# Reading the interface between a minibinder and a Barstar family protein

The starting design was a 65-residue minibinder that laid two helices against its target, a Barstar family protein from Tomitella.

Target sequence: MTEIEKFAAAGGHLVGVARPGDTGAGEVIVALESAGFAVSTVSAEHMHTVGGVFEEFSAALEFPDYFGNNKDAFDECMRELDEIVGEASGHAVVIRHASELLADEPDELEWFVDAFEFYGEHYGDAEVEFRVLLVVAPGEADGVQERWRDFGADPVELG

Starting design: MEERSEEEERVERLERRLRKIERTLAKLEELEREGPSSDNPEDYEDWYDKYARLYRYFIRYAARL

Predicted complex (target, then binder):
Amino acid sequence: MTEIEKFAAAGGHLVGVARPGDTGAGEVIVALESAGFAVSTVSAEHMHTVGGVFEEFSAALEFPDYFGNNKDAFDECMRELDEIVGEASGHAVVIRHASELLADEPDELEWFVDAFEFYGEHYGDAEVEFRVLLVVAPGEADGVQERWRDFGADPVELG
Amino acid sequence: MEERSEEEERVERLERRLRKIERTLAKLEELEREGPSSDNPEDYEDWYDKYARLYRYFIRYAARL
């Protein structure tokens, strides 16, 4: 099996890294959709701060009007993706321009990684797959992977 | 899937879960050791919020073990 096929298969890695374009992130997204994932896309161009993360996710995933724009409210919404974006065999979050994620508040990446590791376990407990795809411009992939590893993630390079 | 690897897959999932538990516990212990960054009430609140969130994650990881 290719690394992309493994990433989209049951029990695959939580975090994947791919370059932009049809032969990079595009192929991963197609594989995820073919495997029954609901795919939601956000851009780290708008997520240089934690507040930006709340705004971008709220808009792109259509969080409910009562979303409180804090980390605990974010956890609650992210644990309810079946209700928010619809039931699926899995949920995938595609982060475009991922090298820019929390660029103005870099220590907050630890929170983001901790939170997404938790969401992976939360969905896995219900036998629903969960993935994060980091879309990273050429030349930035090593740095992004290193930062995510430093906070406990285990990213896999997909192409 | 491979026929074969059912037991290996279960062990790998359990090992990943245990590593998450260990990492989360280590972070909680470090937060307890360090305490808030200063006597500033905002720094105490930030420390507490981080601690409480990690504690909730730890409890959820351990409950399904």
């Amino acid at each position: 099996m290719t690394e992309i096929e493994k990433f989209a298969a049951a029990g695959g890695h939580l975090v994947g890294v791919a370059r932009p374009g049809d032969t990079g992130a595009g192929e991963v997204i197609v594989a995820l959709e073919s495997a029954g994932f609901a795919v939601s896309t956000v851009s780290a161009e708008h997520m240089h701060t934690v507040g930006g993360v709340f705004e971008e996710f709220s808009a792109a995933l259509e969080f409910p009007d009562y979303f409180g724009n804090n980390k605990d409210a974010f956890d609650e919404c992210m644990r309810e993706l079946d209700e928010i974006v619809g039931e699926a065999s899995g949920h995938a979050v595609v982060i475009r321009h991922a090298s820019e994620l929390l660029a103005d508040e870099p220590d907050e990446l630890e929170w983001f990684v901790d939170a997404f590791e938790f969401y992976g376990e939360h969905y896995g407990d219900a036998e629903v797959e969960f993935r994060v795809l980091l879309v990273v411009a050429p030349g930035e992939a090593d740095g992004v992977q290193e930062r995510w590893r430093d906070f406990g993630a285990d990213p896999v390079e997909l192409g | 899937m491979e026929e074969r690897s059912e037991e290996e897959e279960r062990v790998e999932r359990l090992e990943r879960r245990l590593r998450k538990i260990e990492r989360t516990l280590a972070k909680l212990e470090e937060l307890e050791r360090e305490g808030p960054s200063s006597d500033n009430p905002e720094d105490y609140e930030d420390w507490y919020d981080k601690y409480a969130r990690l504690y909730r994650y730890f409890i959820r990881y351990a409950a399904r073990l």

All structures and binding outcomes here were computed and await experimental confirmation.

Binder helix 1 presented R17, K20 and K27 to an acidic stretch running from target E110 to D125. Helix 2 paired R53 and R56 with target D72 and gathered Y57, R60 and Y61 around target F118. Below, residues belong to the binder unless assigned to the target.

## The acidic face around target F118

The first variant combined R17L and R53V. R17 had formed salt bridges with target E121 and D125, and R53 with target D72, beside K71. The predicted effect on binding was strongly negative. No reliable pose emerged, plausibly because hydrocarbon side chains could not replace those charge pairs.

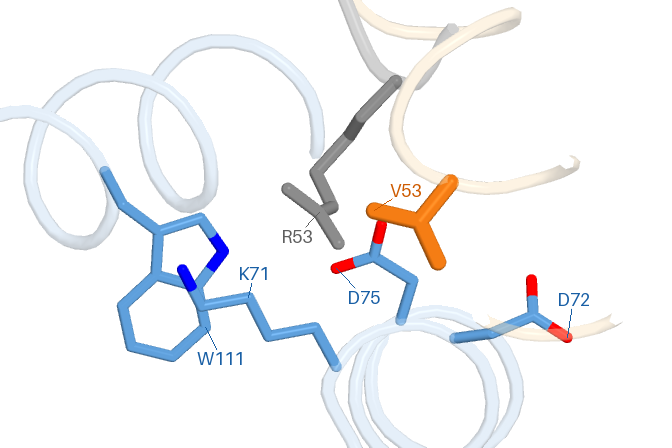
R53V with target K71, D72, D75 and W111; close-ups show old side chains gray, new ones orange and target residues blue. Each close-up shows one of several predicted models, with close polar atoms joined by dashes; the discussion ignores those that don't recur across predictions.

K20F, K50V and Y61M came next. K20 had paired with target E117 and E121, K50 had grazed target E110, and Y61 had rested on target F118 and E121. This variant behaved as a severely compromised binder in the prediction. Its placement was uncertain, and no single substitution could be blamed.

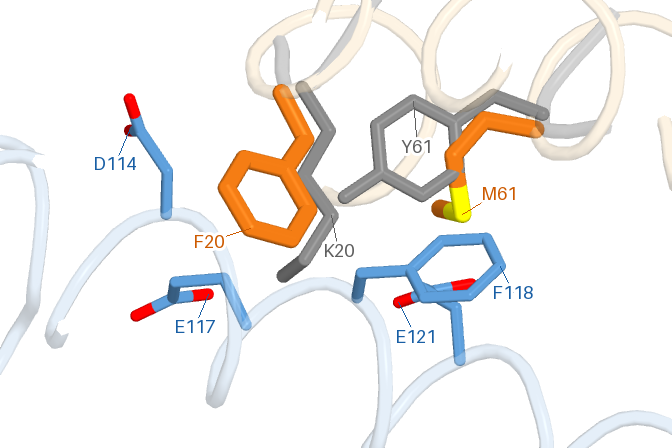
K20F and Y61M, laid onto the earlier pose, with target D114, E117, F118 and E121.

R19S, at a position without steady contact, accompanied K20F, which again removed the lysine's salt bridges. In our computational screen, the pair was predicted to weaken binding greatly. F20 lay against target E117, F118 and E121, but R60 and Y61 lost hydrogen bonds to the target. Contacts gained elsewhere apparently did not compensate.

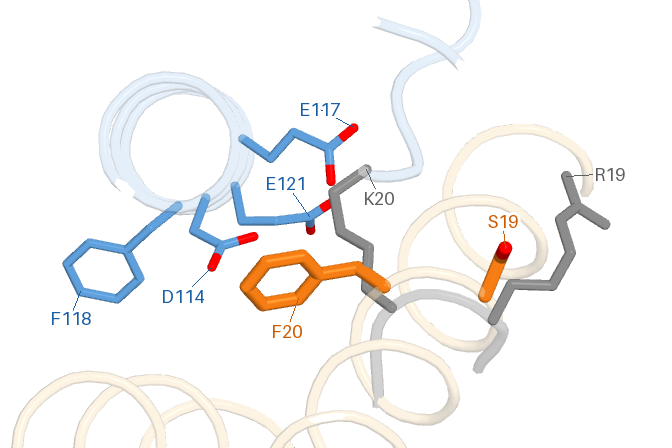
K20F and R19S with target D114, E117, F118 and E121.

R56Q and R60D replaced arginines: R56 had paired with target D72, while R60 had touched target F118 and H122, near the positive R79. With both substitutions, modelled binding came out far weaker than for the starting design. No dependable pose explained this, although losing the R56 salt bridge may have contributed.

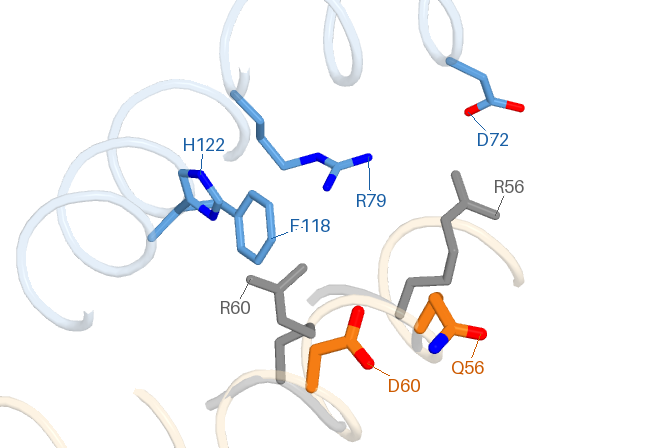
R60D and R56Q, laid onto the earlier pose, with target D72, R79, F118 and H122.

R17Q, K20N and R60N put neutral amides where basic residues had reached target E117, F118, E121, H122 and D125. The computed effect was strongly negative. The binder found no convincing placement, perhaps because amides can hydrogen-bond but cannot offset an acidic surface's charge.

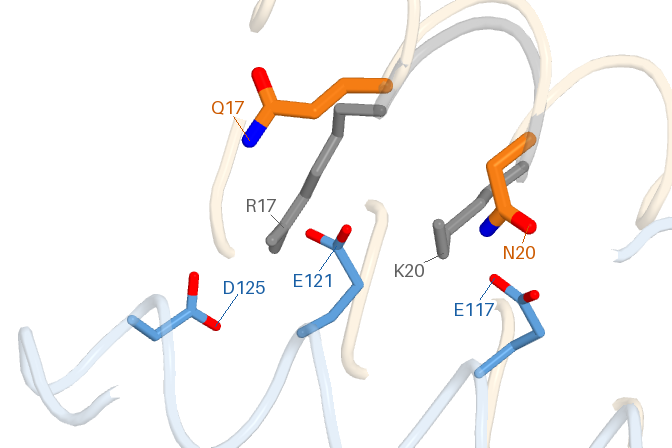
K20N and R17Q, laid onto the earlier pose, with target E117, E121 and D125.

## The target's A10 to G12 loop and the central patch

E9L and E12L, at positions lacking steady contacts, joined K20F, which replaced the partner of target E117 and E121. This variant behaved as an improved binder in the prediction and became the best design so far. L9 settled on target A10, L12 on target G11, and F20 on target E117, F118 and E121; R13 gained a salt bridge to target E129. Since K20F had also appeared in poor variants, the leucines probably helped by covering the loop, though none of these substitutions was tested alone.

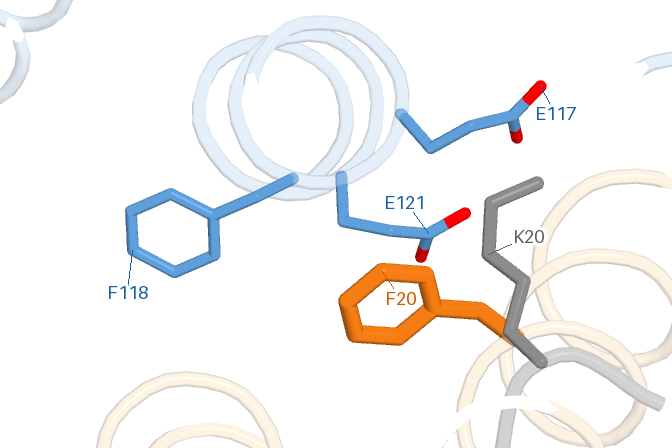
K20F with target E117, F118 and E121.

L12A shortened the leucine on target G11, while R23Q replaced an arginine contacting target E117 and G152. Together they were predicted to weaken binding sharply. Without a trustworthy pose, lost loop coverage and lost charge pairing both remained possible causes.

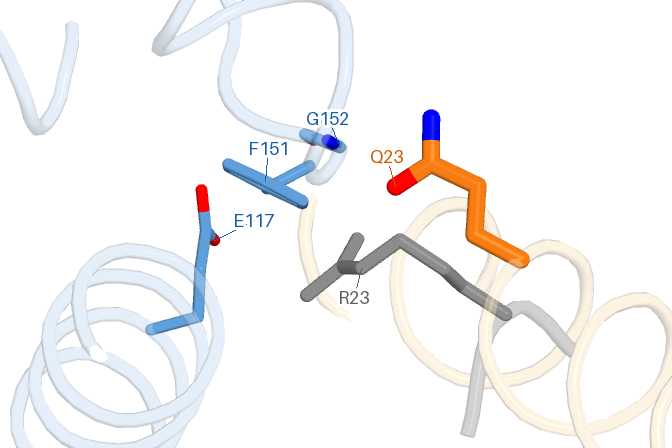
R23Q with target E117, F151 and G152.

R4L and Y61M replaced hydrogen-bond partners of the target backbone, at A10 and H122 respectively; Y61 had also touched target F118, E121 and D125. With these substitutions, predicted binding came out stronger than for the best design so far, and both were kept. L4 only brushed the loop, M61 stayed against target F118 and E121, and R17 let go of target E121. Flexible methionine may have fitted well alongside F20, but the contacts did not explain the gain.

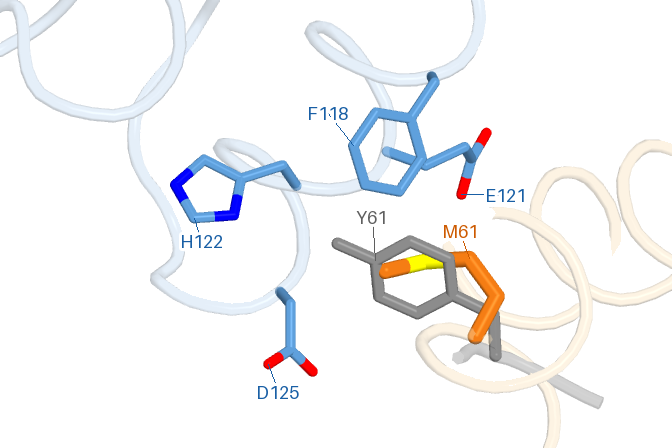
Y61M with target F118, E121, H122 and D125.

F20I, R23H and Y57K altered the rings on target F118, including Y57's hydrogen bond to target D75, and R23's salt bridge to target E117. The modelled effect was strongly negative. No clear pose formed, possibly reflecting the loss of broad aromatic surfaces.

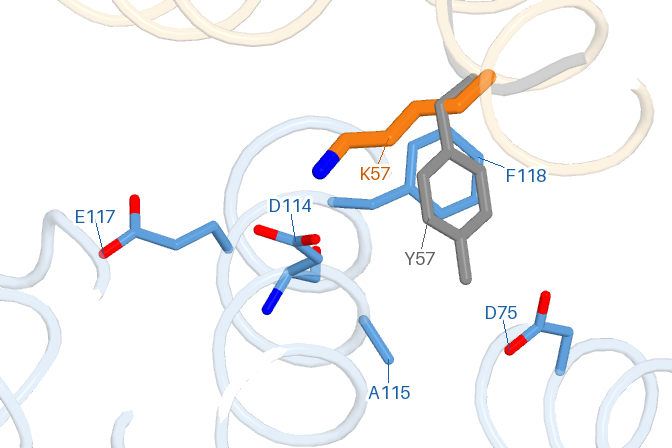
Y57K, laid onto the earlier pose, with target D75, D114, A115, E117 and F118.

E6P came with R16K and R64K. E6 had made no lasting contact, R16 had hydrogen-bonded to the backbone of target G11 and G12, and R64 had paired with target D125. The variant behaved as a compromised binder in the calculation. Both lysines preserved those contacts, leaving the decline unexplained, although proline might have disturbed helix 1.

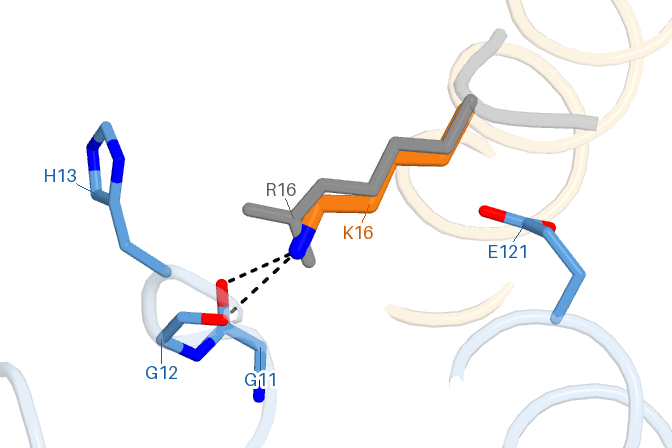
R16K with target G11, G12, H13 and E121.

## Along target D75, E110, D114 and D125

L9H, R17S and K27M changed the leucine on target A10, the arginine on target D125 and the lysine bridging target E110 and D114. Our screen predicted much weaker binding. The pose was unresolved; removing positive charges opposite target acids was a plausible cause.

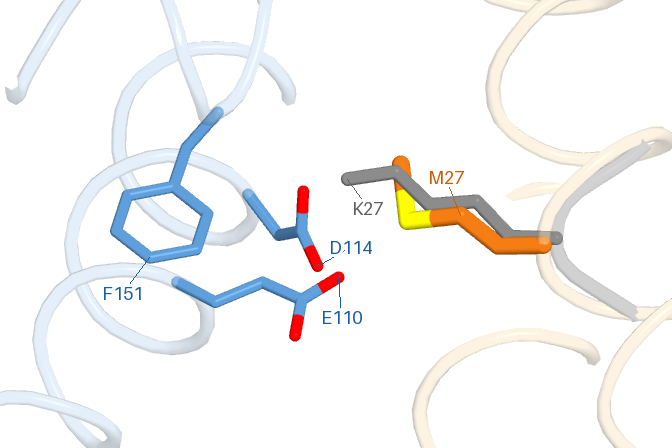
K27M, laid onto the earlier pose, with target E110, D114 and F151.

E3W, K27Y and Y57L replaced a glutamate grazing target M1, that same lysine, and the tyrosine on target D75, A115 and F118. Computed binding came out far weaker than for the best design so far. No reliable placement was found, but neither Y27 nor L57 could reproduce its predecessor's polar chemistry, which may have mattered.

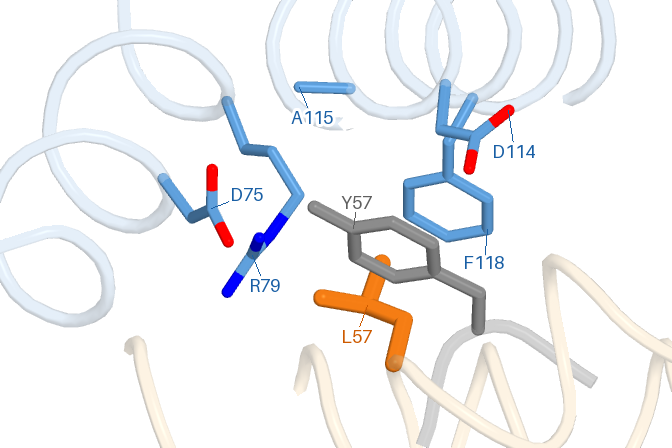
Y57L with target D75, R79, D114, A115 and F118.

F20T and Y57R removed the aromatic rings flanking target F118. Their predicted effect was strongly negative. R57 formed a salt bridge with target D75 and still touched target A115 and F118, but T20 made no steady contact and R60 left target F118. The new charge pair seemingly could not repay the lost packing.

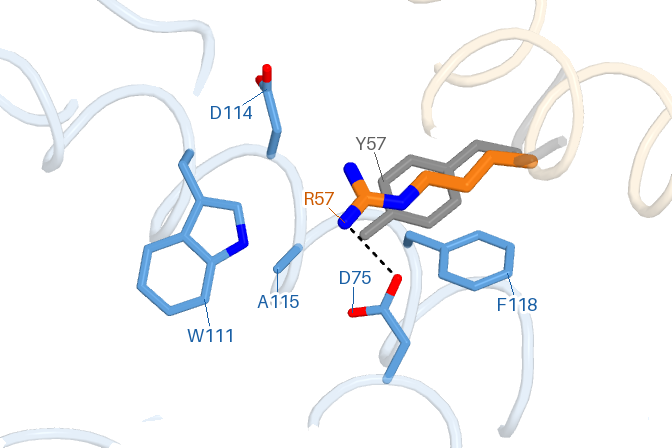
Y57R with target D75, W111, D114, A115 and F118.

R16L and R17N replaced the arginines holding the target's G11–G12 backbone and D125. This variant behaved as a badly compromised binder in the model. Its pose was indeterminate, perhaps because leucine's side chain cannot donate hydrogen bonds and asparagine carries no charge.

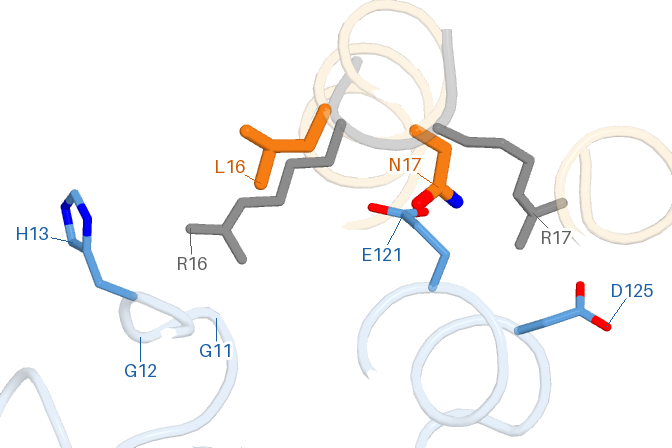
R16L and R17N, laid onto the earlier pose, with target G11, G12, H13, E121 and D125.

## Target R79, F118 and their neighbours

Y48A changed a residue without steady contact, while R60E reversed a charge lying on target F118 near R79. The pair was predicted to strengthen binding and was carried forward. E60 kept the packing and formed a salt bridge with target R79, R17 regained target E121, and A48 stayed out of contact. Turning repulsion into attraction was the likely reason, although Y48A could have contributed. The earlier R60D had offered a shorter acid and come with R56Q, either of which might explain its different outcome.

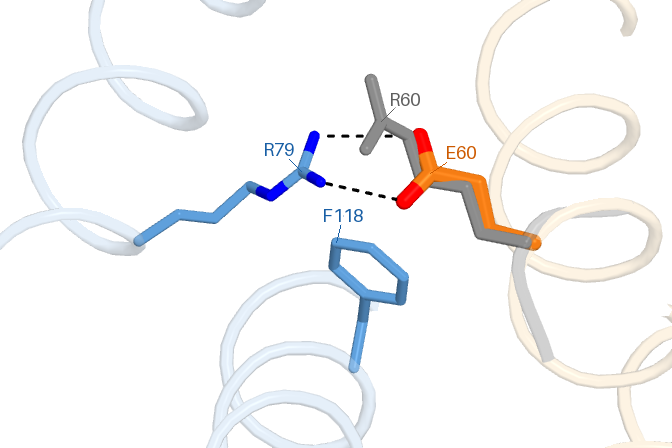
R60E with target R79 and F118.

F20K and E60W replaced the ring on target E117, F118 and E121 and the new partner of target R79. With them, predicted binding came out far weaker than for the best design so far. The binder shifted: K20 paired with target D114 and E117, and W60 touched target F118 while M61 lost it. Disrupted packing and the missing bridge to target R79 probably both counted.

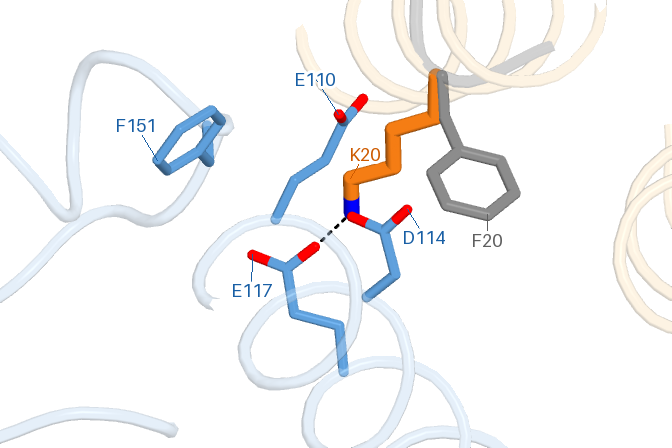
F20K, with the old binder laid onto the new pose, beside target E110, D114, E117 and F151.

E2N changed a residue skimming target M1, and F20W enlarged the ring on target E117, F118 and E121. The computed effect was strongly negative. In a shifted pose, W20 retained only target F118, and R16 lost its hydrogen bonds to the loop. Tryptophan may have been too bulky for this site.

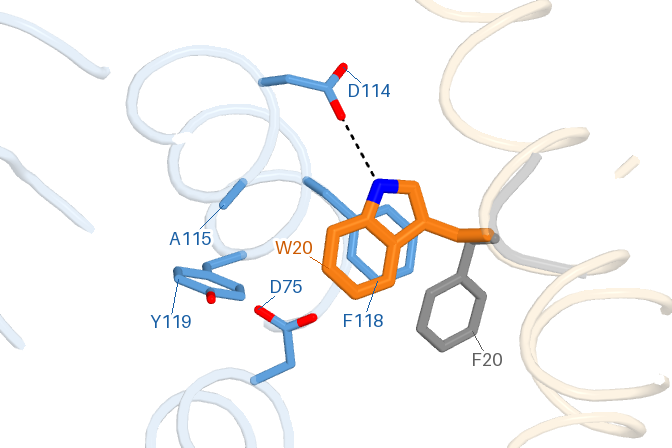
F20W, with the old binder laid onto the new pose, beside target D75, D114, A115, F118 and Y119.

R16L and Y57N replaced the arginine on target G11 and G12 and the tyrosine spanning target D75, D114, A115 and F118. The variant behaved as a much poorer binder in the prediction. L16 merely grazed target E121 and N57 reached only target F118, suggesting losses that a new bridge from R53 to target D75 could not offset.

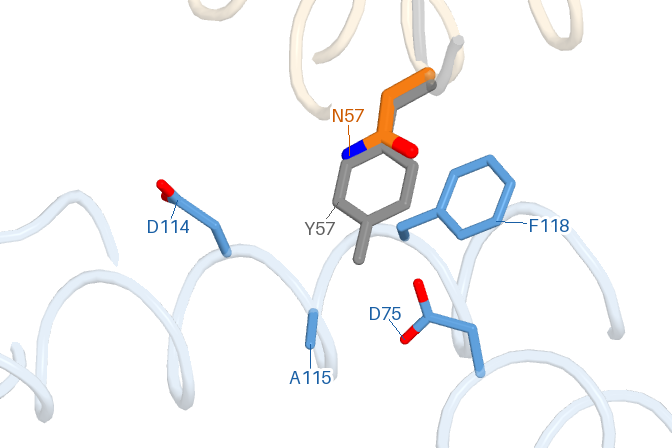
Y57N with target D75, D114, A115 and F118.

## The whole interface

The overall best design carried R4L, E9L, E12L, K20F, Y48A, R60E and Y61M. It had a confidently modelled interface and was predicted to bind far better than the starting design.

Final design: MEELSEEELRVLRLERRLRFIERTLAKLEELEREGPSSDNPEDYEDWADKYARLYRYFIEMAARL

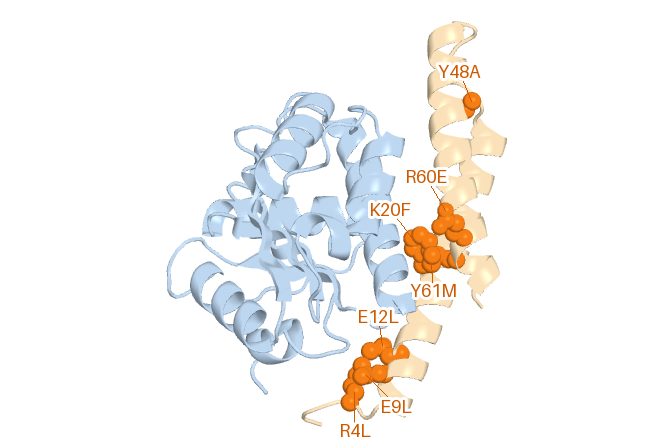
The final complex, with the target pale blue, the binder pale orange and side chains differing from the start as orange spheres.

The predictions favored a nonpolar cluster around target F118: phenylalanine at binder position 20, methionine at 61, and tyrosine at 57, whose hydroxyl could also reach target D75. Along the target's A10 to G12 loop, they favored leucines at 9 and 12 and a hydrogen-bonding arginine at 16. Charges did best when matched locally, with basic residues at 13, 17, 27, 53 and 56 facing target acids, but glutamate at 60 facing target R79.

Because substitutions always came in groups, these preferences remained inferences. On that evidence, the predictions argued against stripping basic residues from the acidic face, replacing Y57, or exchanging F20 for a smaller, charged or bulkier side chain.